Designing an antibody against a bacterial toxin

A tyrosine in a loop near the end of this bacterial toxin's chain is the landmark of the site, a broad aromatic ring on a surface rich in lysine and arginine. The binder is an antibody Fv, the paired variable domains of a heavy and a light chain.

Target sequence: MKYKFDYPEEKNLIIKATRGVGFEEIIEAIESGKVLDDIDHFNKRRYPNQRILIVSIKNKVYAVPYVIDKVRKVRFLKTIYPNRNLKKKYLKI

Starting antibody: VH: EVKLVESGGGLVKPGGSLKLSCAASGFIFSYYWMSWVRQSPEKRLEWVAEVLELPDDKYYPDTVTGRFTISRDNAKNILYLEMSSLRSEDTAMYYCTRVLETDDKIGGFDYWGQGTLVTVSA VL: DILLTQSPASLSASVGETVTITCRASENIGDELAWYQQKQGKSPQLLVYNADDLEEGVPSRFSGSGSDTQFSLKINTLQPEDFGTYYCQHYEPFTYTFGGGTKLEIK

This is the structural model for those sequences.
């Protein structure tokens, strides 16, 4: 991890309320080696600067879209959403 | 009861502009991703815009990029679609939609408004 | 972009029959597919999500199946209120594609 992580605090509160997970938990999982993959956005032509971290927390797999902000030298996390298709793909269940 | 009510459609000339509104009620609006989907006279459905929980997180297909802007006012529970440089192929019924969220997936549209008609004609 | 091909484009069936509508994806989309019903003059309504999960309030005579590239919507014991147009839809956050629709006419 070359750059530190940043994220929008207002969105973090909403995501905790709706999904029971926050950016702090995601960052902790990344730093403890729970990243399953770091992939291009599915629409790379339209969103070439947006990447997706695939992160495992307990029995769930989350997609975490982010952008690299080279001026601020951060990986800016945009949101966190669960994805059962990615869970099946990366955890083979 | 979840309710989505669109307004602001009408007749406009090519090159014109129009702003659609969608009033949302019966759920915590700021918790949901919201989209606009349009249906052509030939009954083809096309997604045209999505906004995540916060106003700055917006996504569009190539067909409307640079011409359409989705926005939301979470204090008023209103979703907007600003359309500019309108073309005849933008003629459609425009639906406000809520993105489905379950505990293991986000995607699909579980609630749709009744739509507002936009006609682009010389 | 992912293309969804529905078949047939239209069909007629009698009340009480069982019908199946298909949706083919141009590439593997896992289970990221929804089905909608649109009655004439109304907006679409979600029937099925995640390929085979029935939306709350949808009659059990509807069922979805399939994965990867081949998907089906089955309607058992067709009722008069089931006529309309059916759409499949691939969803991947920030990108959505619809099939061309299947018009179901009741004889």
């Amino acid at each position: 991890m070359k750059y530190k992580f940043d994220y929008p605090e207002e969105k973090n509160l909403i995501i905790k309320a709706t999904r029971g997970v926050g950016f702090e938990e995601i960052i902790e999982a990344i730093e403890s080696g729970k990243v399953l993959d770091d992939i291009d956005h599915f629409n790379k032509r339209r969103y070439p600067n947006q990447r997706i971290l695939i992160v495992s927390i307990k029995n769930k797999v989350y997609a975490v879209p982010y952008v690299i902000d080279k001026v601020r030298k951060v990986r800016f996390l945009k949101t966190i959403y669960p994805n059962r298709n990615l869970k099946k793909k990366y955890l083979k269940i | 009861e979840v309710k989505l009510v669109e307004s602001g459609g009408g007749l406009v000339k090519p090159g014109g502009s129009l702003k659609l509104s969608c009033a949302a009620s019966g759920f915590i609006f700021s918790y949901y991703w919201m989209s606009w989907v349009r249906q052509s006279p030939e009954k083809r459905l096309e997604w045209v815009a999505e906004v995540l929980e916060l106003p700055d997180d917006k996504y569009y297909p190539d067909t409307v990029t640079g011409r359409f802007t989705i926005s939301r006012d979470n204090a008023k529970n209103i979703l907007y679609l600003e359309m500019s440089s309108l073309r005849s192929e933008d003629t459609a019924m425009y639906y406000c939609t809520r993105v489905l969220e379950t505990d293991d997936k986000i995607g699909g549209f579980d609630y749709w408004g009744q739509g507002t008609l936009v006609t682009v004609s010389a | 972009d992912i293309l969804l091909t529905q078949s047939p484009a239209s069909l007629s069936a009698s009340v009480g029959e069982t019908v199946t509508i298909t949706c083919r994806a141009s590439e593997n989309i896992g289970d990221e597919l929804a089905w909608y019903q649109q009655k004439q003059g109304k907006s679409p309504q979600l029937l099925v999500y995640n390929a085979d999960d029935l939306e709350e309030g949808v009659p059990s005579r509807f069922s979805g199946s399939g994965s990867d590239t081949q998907f089906s919507l089955k309607i058992n014991t067709l009722q008069p209120e089931d006529f309309g147009t059916y759409y499949c839809q691939h969803y991947e956050p920030f990108t959505y594609t619809f099939g061309g629709g299947t018009k179901l006419e009741i004889k």

Antibody residues carry the prefix H: or L: and are numbered sequentially along each chain, not by an antibody scheme. Residues without a prefix, such as that tyrosine, Y81, belong to the toxin. Every structure and outcome here comes from computer prediction, with nothing measured in an assay. Each step mutates the baseline, the best design so far, and is compared with it.

Step 1. What does H:W33F do in CDR-H1? Result: Predicted binding is reduced, and the mutation is dropped. The tryptophan rests against Y81, whereas the phenylalanine meets R19 instead. Nearby, H:D103 loses its backbone hydrogen bond to K60 and H:K105 lets go of N83. The larger ring system probably reaches Y81 in a way a single ring cannot.

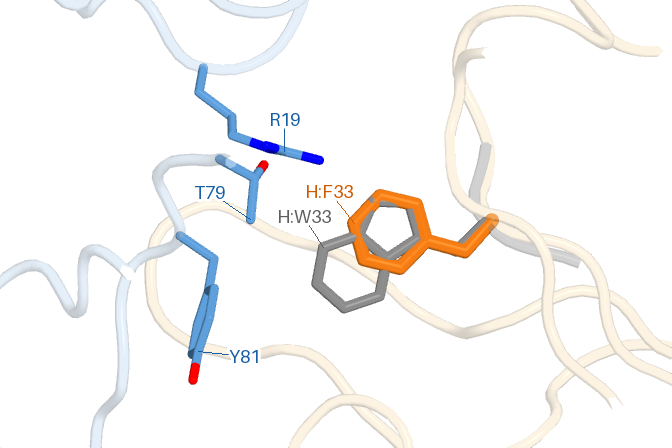
H:W33F near R19, T79 and Y81, with the old side chain in gray, the new one in orange and toxin residues in blue. Here and below, any dashes link polar atoms that lie close in one sampled model; the text follows the consensus of the predictions, so the two can differ.

Step 2. How does L:I29K fare in CDR-L1? Result: It is predicted to weaken binding sharply and is discarded. The isoleucine only grazes N85, yet with lysine no reliable complex emerges. So faint a contact cannot explain this. Perhaps the isoleucine supports its own loop, a job that suits a charged side chain poorly.

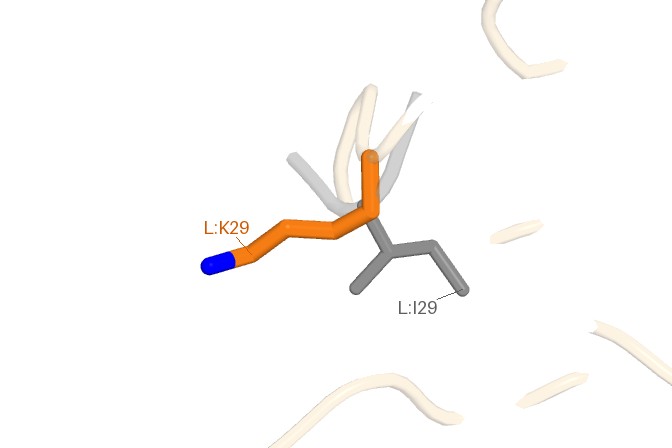
L:I29K, with no toxin residue close enough to draw.

Step 3. What follows from combining H:D104P in CDR-H3 with L:P93R in CDR-L3? Result: Predicted binding is greatly reduced, so neither is kept. In the baseline, H:D104 forms a backbone-to-backbone hydrogen bond with R84, and L:P93 lies against Y81. The variant has no dependable placement. Proline lacks a backbone NH, and arginine brings positive charge to an already basic surface, so either could be responsible.

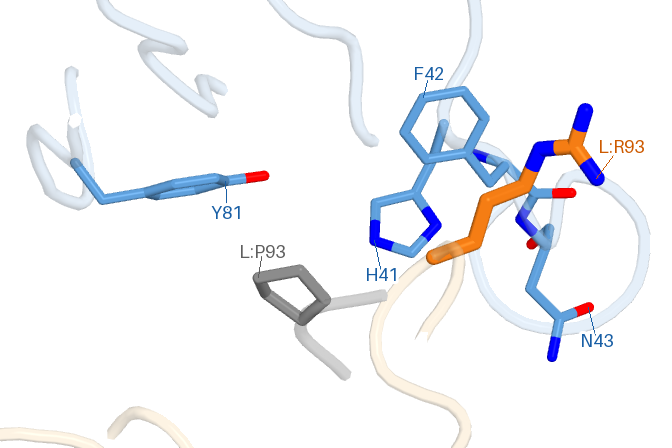
L:P93R, overlaid on the baseline pose, with H41, F42, N43 and Y81.

Step 4. What about H:L52H in CDR-H2 together with L:F94Y in CDR-L3? Result: Predicted binding is essentially unchanged, and the baseline stands. The histidine gives up leucine's contact with T79 and just brushes K11. The tyrosine keeps phenylalanine's contacts with H41 and P65 but not Y81, while H:Y59 loses its hydrogen bond to Q50. As a pair, these somewhat more polar rings seem to be tolerated.

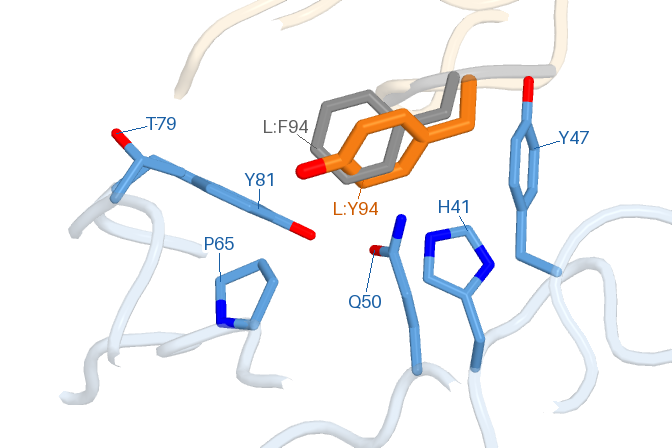
L:F94Y among H41, Y47, Q50, P65, T79 and Y81.

Step 5. How does the antibody respond to H:L54K in CDR-H2 plus L:I29F? Result: The pair is predicted to diminish binding severely and is set aside. H:L54 normally leans on E10 and K11, and L:I29 skims N85, but the variant cannot be placed with confidence. A lysine might be repelled by K11, and phenylalanine might crowd CDR-L1. Both variants that replace L:I29 fare badly, though here the blame cannot be divided.

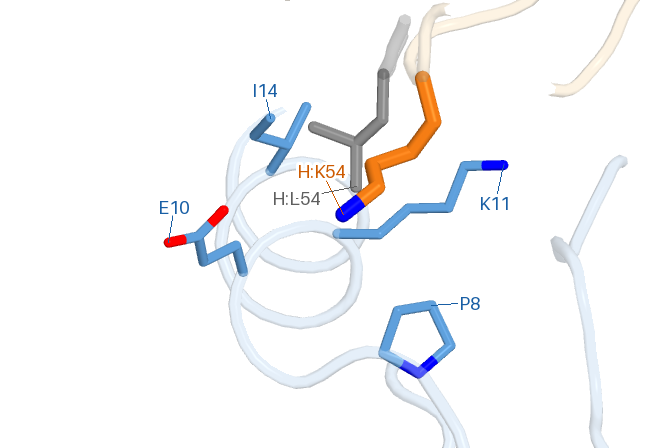
H:L54K beside P8, E10, K11 and I14.

Step 6. What happens with H:W33D and H:L52Q together? Result: Predicted binding is much reduced, and both are dropped. The original side chains cover Y81 and T79 respectively, and their smaller or more polar replacements yield no trustworthy complex. Losing nonpolar surface here is a plausible cause and would agree with step 1, although neither mutation is isolated.

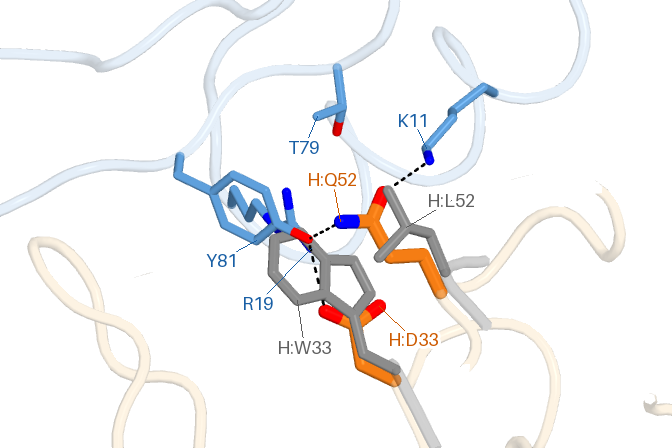
H:W33D and H:L52Q with K11, R19, T79 and Y81.

Step 7. Where does pairing H:Y31D in CDR-H1 with H:D104N lead? Result: The combination is predicted to weaken binding greatly and is not retained. H:Y31 sits against T18, and H:D104 against R84. With both changed, the binding position becomes uncertain. One mutation removes a ring from a helix surface and the other removes a negative charge beside an arginine, and either might matter.

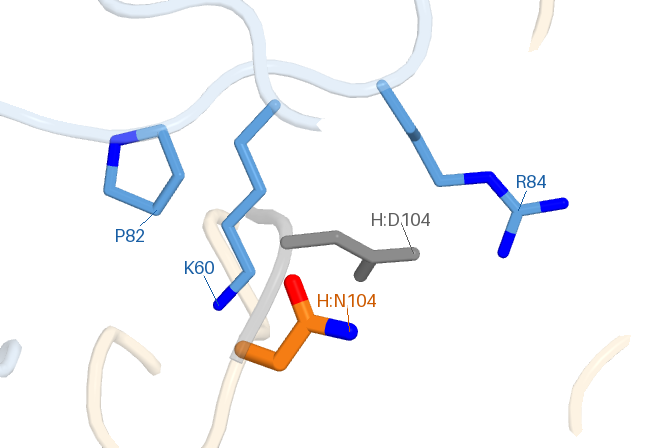
H:D104N, superimposed on the baseline pose, with K60, P82 and R84.

Step 8. What does H:Y31H do on its own? Result: Predicted binding is about the same, so tyrosine stays. Histidine lies against T18 as tyrosine does, and the only loss is the contact between H:K105 and N83. A smaller ring apparently serves equally well on this part of the helix.

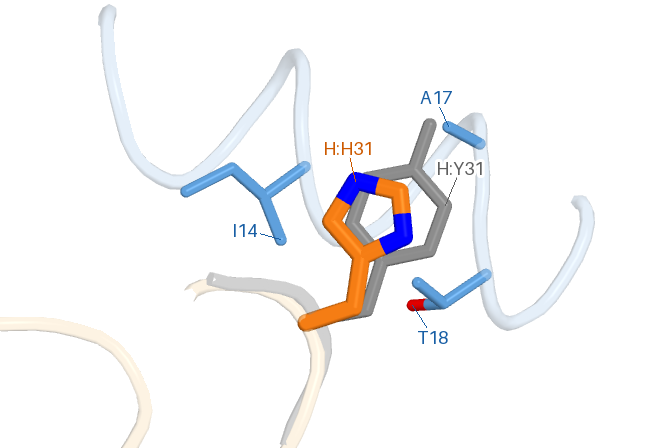
H:Y31H next to I14, A17 and T18.

Step 9. How do H:I106P in CDR-H3 and L:F94N fare together? Result: Predicted binding is steeply reduced, and the pair is discarded. Both original residues touch Y81, with L:F94 also reaching H41 and P65. No convincing complex forms in the model. Stripping hydrophobic bulk from around Y81 is a likely reason, though proline could also distort its loop.

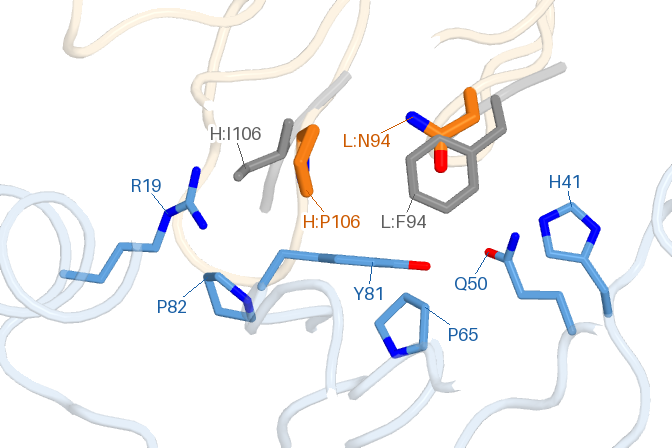
H:I106P and L:F94N, laid onto the baseline pose, with R19, H41, Q50, P65, Y81 and P82.

Step 10. What is the effect of L:G30I in CDR-L1? Result: It leaves predicted binding effectively unchanged and is not carried forward. Glycine hardly reaches N85, while isoleucine settles against it. L:D31 gains a hydrogen bond to N85 as L:E32 loses one to N83. There appears to be room for a side chain here, but the gains and losses may cancel.

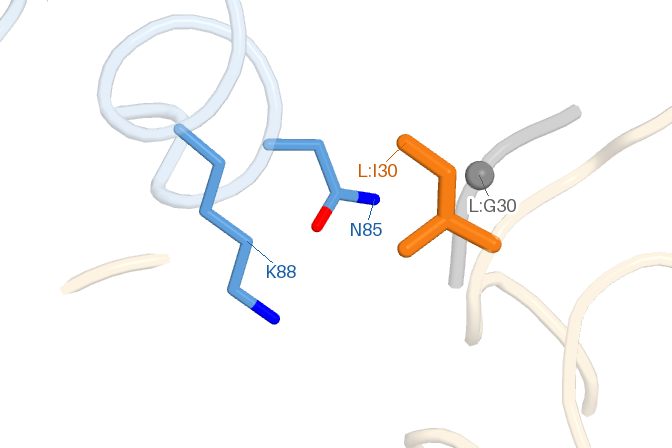
L:G30I near N85 and K88.

Step 11. What comes of L:Y91H in CDR-L3? Result: Predicted binding is improved, and this becomes the baseline. Neither residue makes steady contact with the toxin, so the effect is presumably indirect. L:E92 gains a hydrogen bond to Y81, L:D31 a backbone hydrogen bond to N85, and H:Y59 a contact with H41, while H:K105 and L:E32 release N83. The smaller ring may let the surrounding loops settle differently.

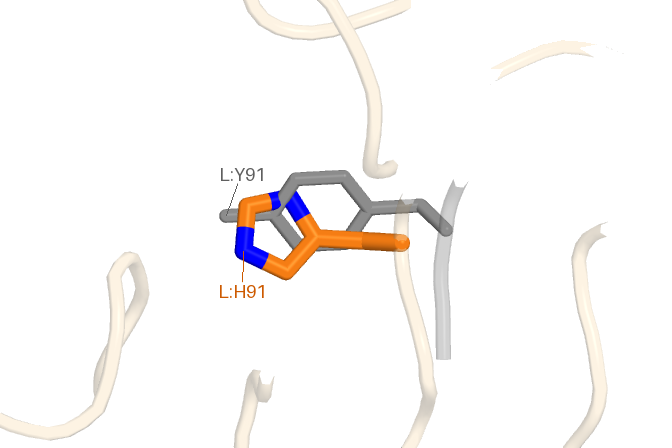
L:Y91H, with no toxin residue within drawing range.

Step 12. What if CDR-H3 takes both H:D104N and H:I106N? Result: They are predicted to diminish binding drastically, and neither is kept. In this baseline, H:D104 adds a salt bridge to its backbone bond with R84, and H:I106 adjoins Y81. The variant finds no reliable position. Asparagine supplies neither the charge nor the nonpolar surface, which may explain this, but neither position is tested alone.

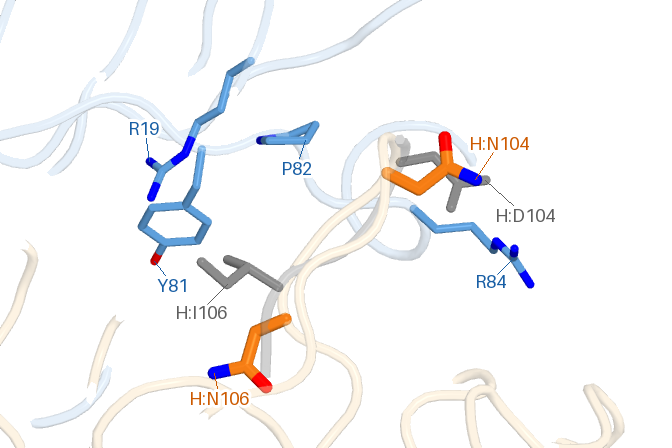
H:D104N and H:I106N with R19, Y81, P82 and R84.

Step 13. How does H:E101M fare in CDR-H3? Result: It is predicted to strengthen binding and joins the baseline. Glutamate forms a salt bridge with R19, and methionine trades this for contact with T18. In the light chain, L:D31 moves against N85, L:E32 regains its hydrogen bond to N83, and L:N50 gains a backbone hydrogen bond to R84. Since H:E53 also pairs with R19, a flexible nonpolar side chain may be more useful here than another acid.

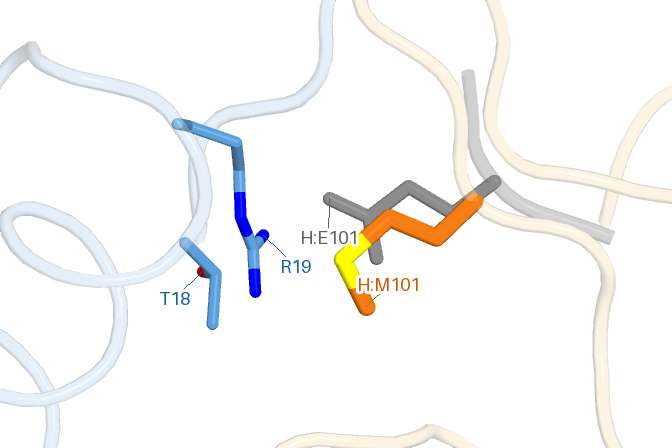
H:E101M beside T18 and R19.

Step 14. What does L:E32H do in CDR-L1? Result: Predicted binding is strongly reduced, so glutamate stays. Histidine still touches N85 but makes no hydrogen bond to N83. The contacts of H:W33 with T79, L:D31 with N85 and L:N50 with R84 also disappear, despite new ones from H:D104 and L:D31 to R84 and from L:I29 to N85. Steps 10 and 11 lose the N83 bond without harm, so the missing negative charge or the ring's shape may matter more.

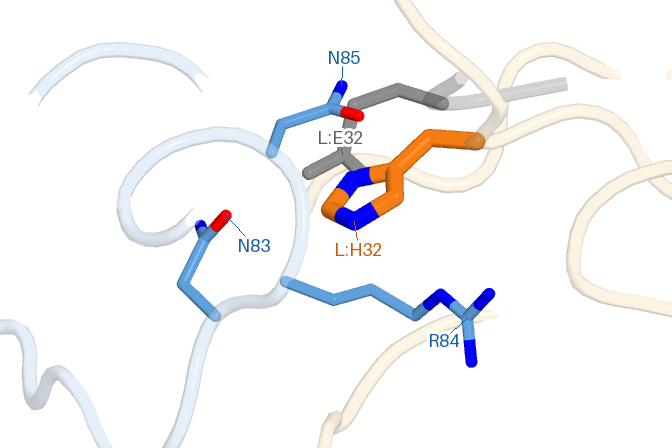
L:E32H with N83, R84 and N85.

Step 15. What happens with H:D103S in CDR-H3? Result: Predicted binding is practically unchanged, and the baseline keeps aspartate. Both residues form a backbone hydrogen bond with K60. A bond made through the main chain can survive a change of side chain, which probably explains the tolerance.

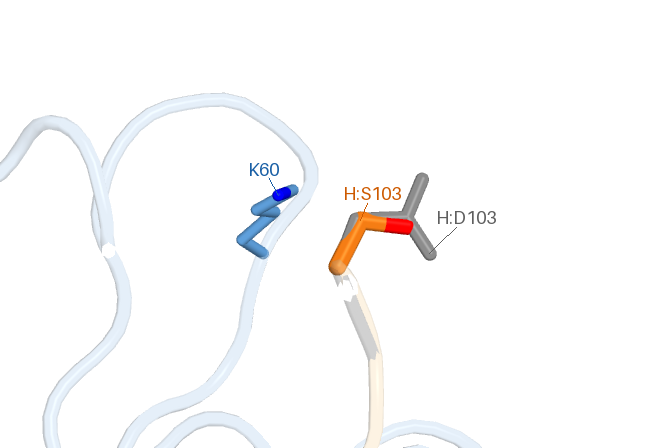
H:D103S near K60.

Step 16. What follows from H:P55N with H:D57S in CDR-H2? Result: The pair is predicted to boost binding, and both are kept. Position 55 has no lasting toxin contact before or after. Serine replaces the salt bridges of H:D57 to K11 and K78 with hydrogen bonds, and H:D56 takes over from H:E53 in pairing with K11. Removing proline may free the loop to rearrange, but neither mutation can be credited separately.

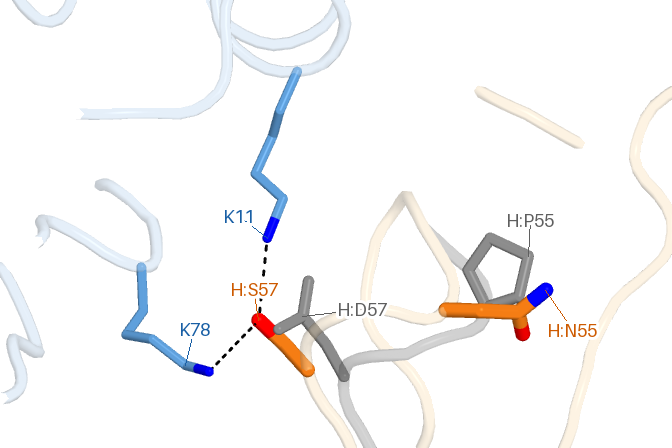
H:P55N and H:D57S with K11 and K78.

The best design carries L:Y91H, H:E101M, H:P55N and H:D57S. Its predicted binding is greatly improved over the starting antibody, and its interface is modelled with confidence.

Final antibody: VH: EVKLVESGGGLVKPGGSLKLSCAASGFIFSYYWMSWVRQSPEKRLEWVAEVLELNDSKYYPDTVTGRFTISRDNAKNILYLEMSSLRSEDTAMYYCTRVLMTDDKIGGFDYWGQGTLVTVSA VL: DILLTQSPASLSASVGETVTITCRASENIGDELAWYQQKQGKSPQLLVYNADDLEEGVPSRFSGSGSDTQFSLKINTLQPEDFGTYYCQHHEPFTYTFGGGTKLEIK

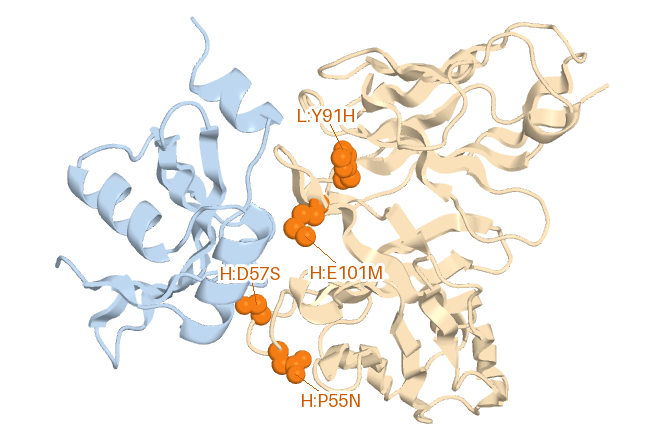
The whole final complex, with the toxin in pale blue, the antibody in pale orange and the side chains that differ from the start as orange spheres.

What does this toxin want from a binder? The predictions favor a nonpolar surround for Y81, with tryptophan at H:33 supported by H:I106, L:P93 and L:F94. Along the stretch from N83 to K88 they favor acidic and hydrogen-bonding partners: glutamate at L:32 above all, with L:D31, L:D52 and L:D53 forming salt bridges and H:D104 meeting the backbone of R84. H:Y59 and the framework residues H:Y60, H:D62 and H:T65 cover the patch from H41 to Q50, though no step tests them.

Not every basic residue needs an acid opposite it. The predictions prefer methionine at H:101, against T18, and serine at H:57, facing K11 and K78, when it comes with asparagine at H:55. They also favor histidine at L:91, away from the toxin, and tolerate histidine at H:31, isoleucine at L:30 and serine at H:103. They argue against shrinking H:W33, putting histidine at L:32 or replacing L:I29. Less certainly, because the evidence comes from paired mutations, they discourage removing the charge of H:D104, adding positive charge at H:54 or L:93, and placing small polar side chains around Y81.